# Reshaping a nanobody interface against RimM

How should a binder meet a surface that mixes hydrophobic side chains, charges of both signs and exposed backbone? This site on ribosome maturation factor RimM from Desulfococcus has all three. Covering hydrophobic groups generally helps binding, but each polar group buried alongside them needs a partner to replace the water it loses.

Target sequence: MKEEACFIIGKIIGVHGVRGNLKLYPHIESMALLEPGVTVYVGNPENTGATYAIRWAKPHHRTILLALDNVTDRDTAEALVGNDVFTEKSRLPVLEEGHYYWADLIGLAVRTTAFRELGIIASIFRTGSNDVYVIRDGKSEMLIPALASVVKNVDLKHGTMTVDLPEGLIPRD

Starting nanobody: QVQLVESGGGLVQAEGSLRLSCLVSGDTGIIDAMGWYRQAPGKQREFVARINKLGRTYYADSVRGRFTISKDNSKKTLYLQMGSLQPEDTAVYYCRLYGRDIYWGQGTQVTVSS

Folding the sequences together gives this model.
């Protein structure tokens, strides 16, 4: 699988218990890609990874506990630690309008409704109320809340996001 | 200091192909994205393609399906494979990197003759 055709779901950071369960550090905010029966790759996205069917997945603290078909003992599970879990981009569920995977948003170029460039989405974090986009423009950072009143357009085809910000929040020239 | 050095430009006939390279040197920090821009005579610099740190790619409509952006992290090199070139692709092509700071290359000329 070519690197550009893959979508990384998370990284296996450990094992849980003695029955082959894995600890997955997620790069996704939704469990939709980890439903029972879904096939995923485990390995390095630059090389063809081995395929596994998901038996079950559930949230566990800040990670996801993941059980894979044919990974049923601790030694087999430990051999997978350090690998990425990924899928082909063509297999991603279609999200409802206005909802986006974080992996699709990271790297977007952000600009105002007046087309003033603000930078690149470098990271995202979640608060109790909303997601916050961290926009970097060289050494500068700006935090933009993911609110309908602020985010006016997301164009994944061209890799841009348009935001409506009060004039006083825009960095001076 | 960070430097971006483009190469691979030149003169090519319409429907031909070229592969541009951008060699990255110096301490860039975490690279959020890299991309290609171009500027034709008398026109504003325009976006061509970008690849983010997760490997996702974006293209201008004018080049989608004809150009492919890629990178080789081991060689610290960004590539632009350009196929089915047309005279309107004639421009100076610039490499851009979003890292600790924003960096630009000096540009490489691509000329497509009819």

All structures and binding outcomes here are computed rather than measured. Each design modifies the best one so far, called the baseline. Replaced residues always belong to the nanobody, and numbering runs sequentially along each chain, without an antibody scheme.

## Design 1: Leu54Tyr and Gly99Leu

Leu54, in the binding loop CDR2, rests against target Ala103 and Ile106, while Gly99 in CDR3 grazes target Arg136 and Gly138. Applied to the baseline, Leu54Tyr with Gly99Leu is predicted to disfavor binding.

No reliable pose emerges, so contacts cannot show which larger side chain is responsible. The starting nanobody remains the baseline.

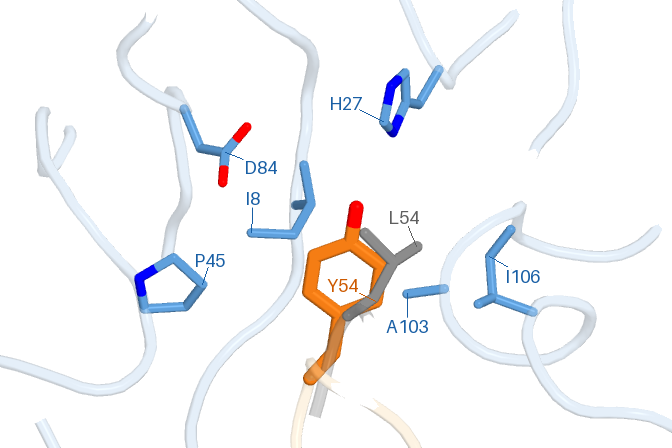
Leu54Tyr, with the old side chain gray, the new one orange, and target residues including Ile8, Ala103 and Ile106 blue. Throughout, dashed lines are the polar contacts of just the one model drawn; the description keeps to bonds found in a majority of the models.

## Design 2: Asp32Ser

Asp32 in CDR1 forms a salt bridge with target Arg136. Given Asp32Ser, the model expects diminished binding.

The variant's placement is uncertain, but neutral serine cannot keep the charge pair, and presumably nothing in this design compensates. Asp32 stays in the baseline.

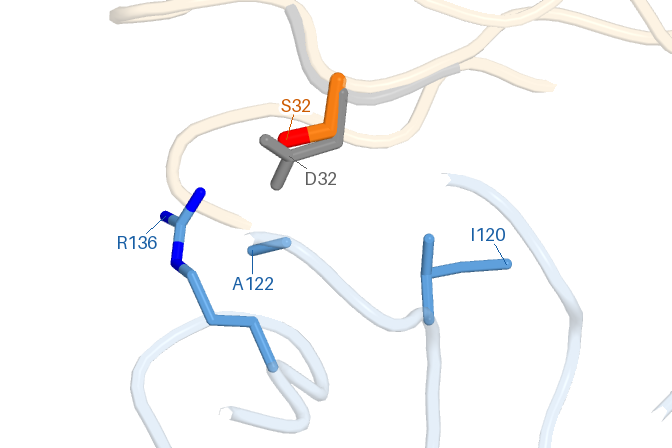
Asp32Ser, overlaid on the baseline pose near target Ile120, Ala122 and Arg136.

## Design 3: Arg56Gln and Arg96Pro

Arg56 in CDR2 lies against target Asp104 in a salt bridge, close to the like charge of target Lys89. Arg96 in CDR3 pairs with target Glu117. With Arg56Gln and Arg96Pro engineered in, the target is predicted to find the nanobody a far looser partner.

The model cannot place this variant confidently, and it is dropped. Removing two salt bridges may outweigh any relief from repulsion, and proline could also distort the backbone.

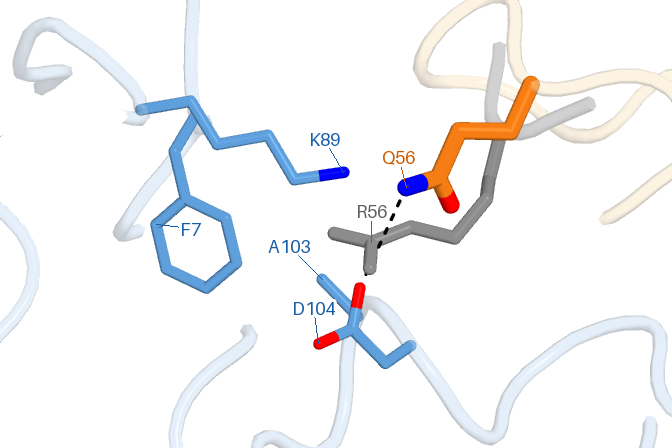
Arg56Gln beside target Lys89, Ala103 and Asp104.

## Design 4: Arg96Phe

Arg96, the partner of target Glu117, now changes alone. The predicted binding outlook for Arg96Phe is strongly negative.

There is no dependable pose, but the single replacement suggests that arginine matters here, probably for a charge that phenylalanine lacks. Arg96 is retained.

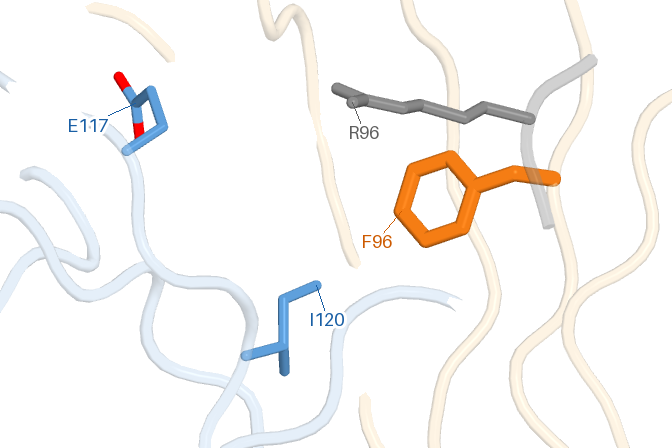
Arg96Phe with target Glu117 and Ile120.

## Design 5: Asp32Phe

An aromatic ring replaces the carboxylate that pairs with target Arg136. Applied to the baseline, Asp32Phe disfavors binding in the model.

Where the ring would sit is unclear. As with serine, an uncompensated loss of the salt bridge is a plausible cause, and the baseline stands.

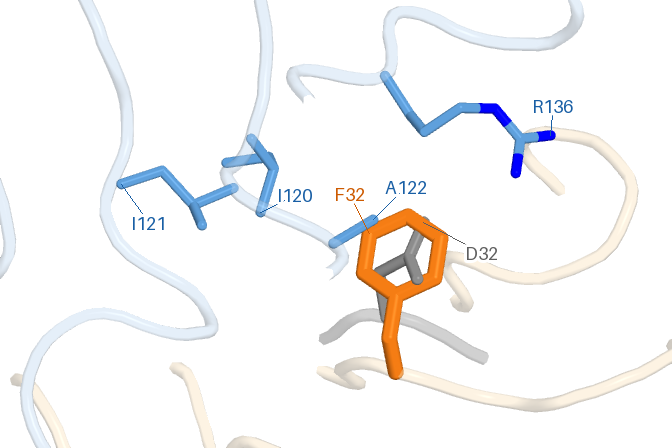
Asp32Phe near target Ile120, Ala122 and Arg136.

## Design 6: Asp32Leu and Tyr58Leu

Asp32 pairs with target Arg136, and Tyr58 in CDR2 lies across target Leu108, His158 and Gly159. Given leucine at both positions, the model expects weaker binding.

It finds no convincing arrangement. Leucine offers neither aspartate's charge nor tyrosine's flat face, and either loss could matter. Neither replacement is kept.

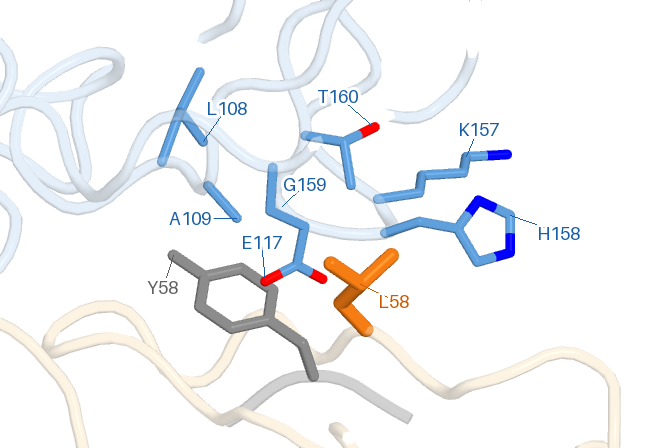
Tyr58Leu beside target Leu108, His158 and Gly159.

## Design 7: Ile30Phe and Asp32Met

Ile30 in CDR1 only brushes target Arg136, the salt-bridge partner of nanobody Asp32. If Ile30Phe and Asp32Met are introduced, the target is expected to find a much looser partner.

The geometry is unresolved, and the pair is discarded. Extra bulk in CDR1 may compound the lost charge, though the effects cannot be separated.

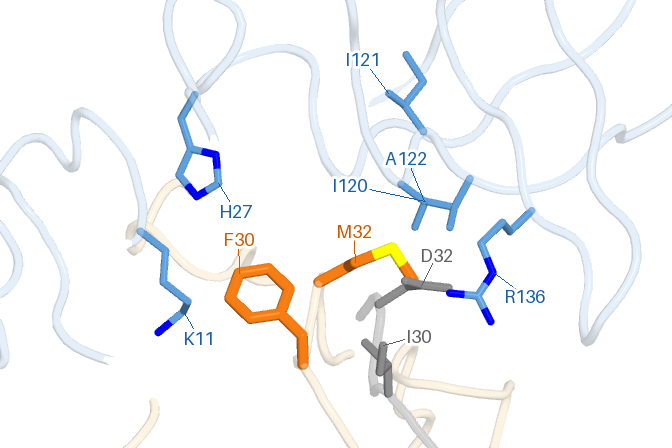
Asp32Met and Ile30Phe, with target residues including His27, Ala122 and Arg136.

## Design 8: Asp32Ser and Tyr58Trp

The baseline still has Asp32 paired with target Arg136 and Tyr58 against target Leu108, His158 and Gly159. For Asp32Ser with Tyr58Trp, the computed binding outlook is positive.

Ser32 touches target Ala122 and hydrogen-bonds to its backbone. Trp58 keeps tyrosine's contacts, reaches target Gly107 and hydrogen-bonds to the backbone of target Leu156. Nanobody Asn52 and Arg56 gain hydrogen bonds to the target backbone at Ala103 and Leu156, respectively. Asn52 also shifts its packing from target Gly107 to Ile106, which nanobody Leu54 stops touching.

Since Asp32Ser alone is unfavorable, tryptophan probably drives the gain, through its broader ring and its NH donor. Both replacements enter the baseline.

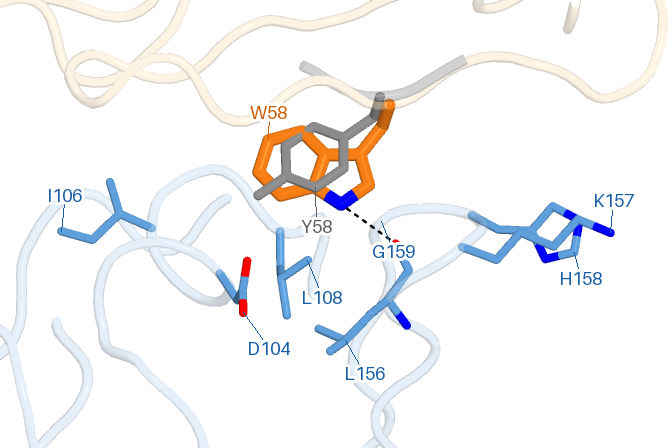
Tyr58Trp among target Leu108, Leu156, His158 and Gly159.

## Design 9: Arg50Tyr

Arg50 in CDR2 hydrogen-bonds to the target backbone at Gly107 and Gly159. Applied to the new baseline, Arg50Tyr is predicted to disfavor binding strongly.

No trustworthy pose results. Arginine can donate hydrogen bonds to several carbonyls at once, a role that one tyrosine hydroxyl is unlikely to fill. Arg50 stays.

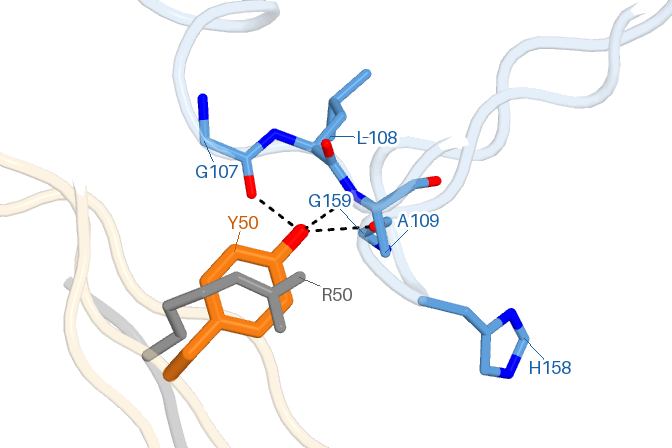
Arg50Tyr near target Gly107, Leu108 and Gly159.

## Design 10: Leu54Gly, Trp58Arg and Tyr98Trp

Leu54 now touches target Ile8 and Ala103, Trp58 covers the patch around target Leu108, and Tyr98 in CDR3 leans on target Ile120. Given Leu54Gly, Trp58Arg and Tyr98Trp, the model expects greatly diminished binding.

The new contacts are uncertain. Stripping two hydrophobic side chains from CDR2 could explain the loss, although Trp98 may contribute. All three are set aside.

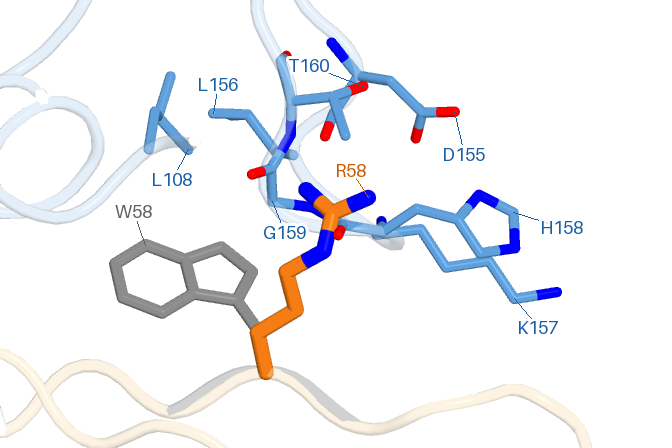
Trp58Arg, superimposed on the baseline pose beside target Leu108, Leu156 and His158.

## Design 11: Tyr98Arg, Asp101Leu and Ile102Arg

In CDR3, Tyr98 contacts target Ile120, Asp101 meets target Gly138 and Lys139, and Ile102 meets target Asp137 and Gly138. With all three replacements built in, the nanobody is predicted to be a far looser partner.

The model settles on no clear pose. Adding two positive charges and removing a negative one may suit a surface bearing target Arg136 and Lys139 poorly. The baseline is unchanged.

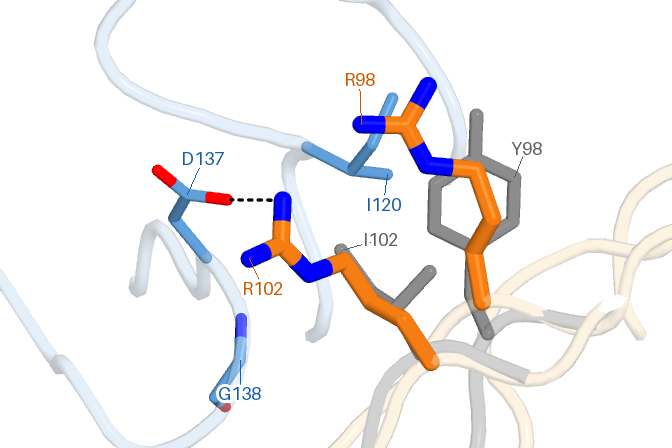
Ile102Arg and Tyr98Arg with target Ile120, Asp137 and Gly138.

## Design 12: Ser32Tyr, Arg56Tyr and Trp58Arg

Ser32 bonds to the backbone of target Ala122, Arg56 pairs with target Asp104, and both Arg56 and Trp58 bond to the backbone of target Leu156. The modelled outlook for replacing all three is strongly negative.

Without a credible pose, the cause is open, though the missing salt bridge and indole ring are reasonable suspects. Nothing is carried forward.

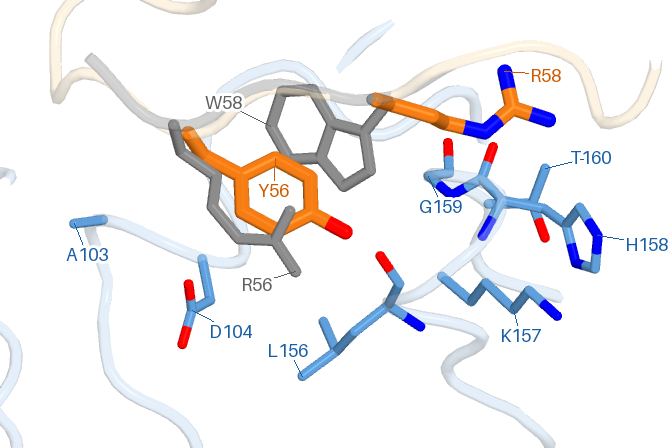
Trp58Arg and Arg56Tyr, laid over the baseline pose near target Asp104, Leu156 and His158.

## Design 13: Leu54Tyr

Leu54 sits against target Ile8 and Ala103. Applied alone to the baseline, Leu54Tyr is predicted to favor binding.

Tyr54 keeps target Ala103 and trades Ile8 for Ile106, so its ring may fit this hydrophobic patch better. It joins the baseline. Design 1 contains the same replacement, but also has Gly99Leu and different residues at 32 and 58, and either difference could explain the contrast.

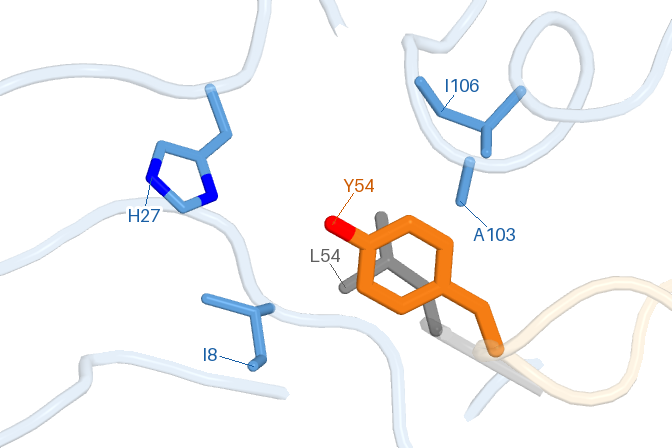
Leu54Tyr among target Ile8, His27, Ala103 and Ile106.

## Design 14: Arg50Thr, Arg100Ile and Ile102Val

Arg50 bridges the target backbone at Gly107 and Gly159. In CDR3, the backbone of Arg100 hydrogen-bonds to target Arg136, and Ile102 touches target Asp137 and Gly138. Given these three replacements, the model expects far weaker binding.

Thr50 makes no consistent target contact, Ile100 merely grazes target Arg136, and Val102 retains only target Gly138. Shorter side chains at 50 and 102 apparently lack the reach, but all three positions lose contacts, so none takes sole blame. The baseline holds.

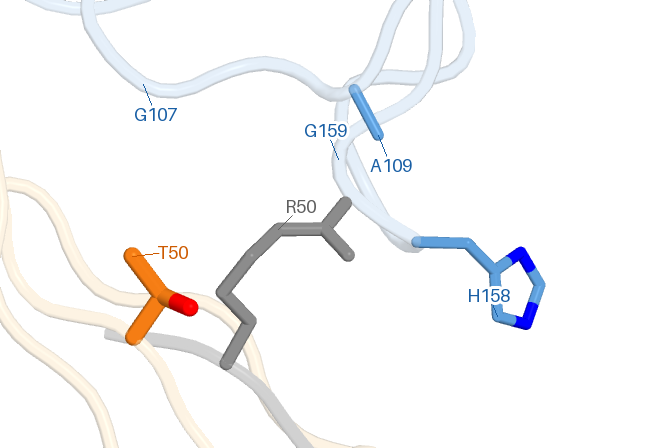
Arg50Thr with target Gly107, Ala109, His158 and Gly159.

## Design 15: Ser32His, Tyr54Phe and Arg100Tyr

In this baseline, Ser32 simply rests on target Ala122, Tyr54 contacts target Ala103 and Ile106, and the Arg100 backbone bonds to target Arg136. With Ser32His, Tyr54Phe and Arg100Tyr engineered in, the target is predicted to find a tighter partner.

His32 touches target Ala122 and hydrogen-bonds to its backbone. Phe54 adds target Ile8 and His27 to tyrosine's contacts. Tyr100 preserves the backbone bond and lies against target Lys139. Fuller packing plausibly helps, though no single replacement can be credited. All three are kept.

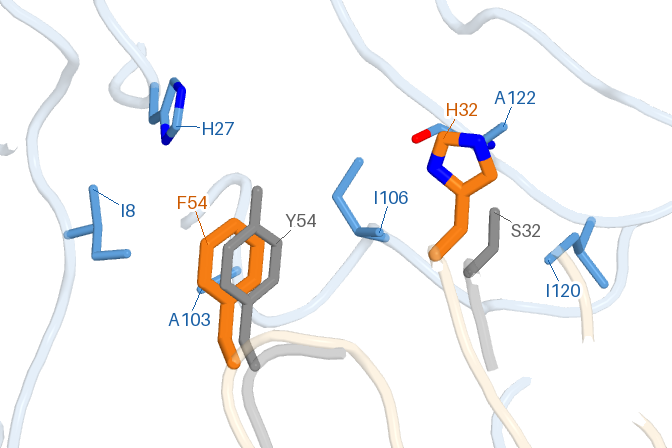
Tyr54Phe and Ser32His, with target residues including Ile8, His27, Ile106 and Ala122.

## The resulting nanobody

Design 15 is the best overall, carrying Asp32His, Leu54Phe, Tyr58Trp and Arg100Tyr. Its predicted binding is far better than the starting nanobody's, with moderate confidence in the modelled interface.

Final sequence: QVQLVESGGGLVQAEGSLRLSCLVSGDTGIIHAMGWYRQAPGKQREFVARINKFGRTWYADSVRGRFTISKDNSKKTLYLQMGSLQPEDTAVYYCRLYGYDIYWGQGTQVTVSS

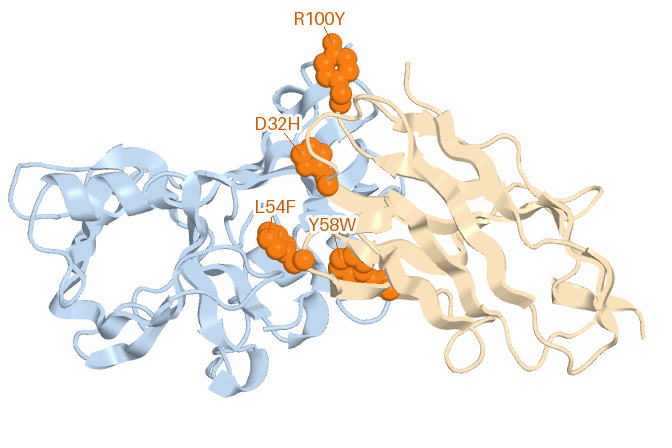
The final complex, with the target pale blue, the nanobody pale orange and side chains that differ from the start as orange spheres.

## What this target wants from a binder

The predictions favor an interface centered on CDR2 that combines aromatic packing with hydrogen bonds to the target backbone. Tryptophan at nanobody position 58 supplies both, and an aromatic ring at 54 suits the patch around target Ala103 and Ile106. Nanobody Arg50 and Asn52 provide further bonds to the backbone, although Asn52 is never varied.

The model also favors keeping nanobody Arg96, which initially pairs with target Glu117, and, less certainly, Arg56 opposite target Asp104. Position 32 can give up its charge for serine or histidine, which can bond to the backbone of target Ala122, but this is favorable only alongside other replacements. In CDR3, the best design has tyrosines at 98 and 100 against target Ile120 and Lys139.

The predictions argue against replacing Arg50 or Arg96, and against hydrophobic residues at 32. On the weaker evidence of combined replacements, they also discourage leucine or arginine at 58, glycine at 54 and added positive charge in CDR3.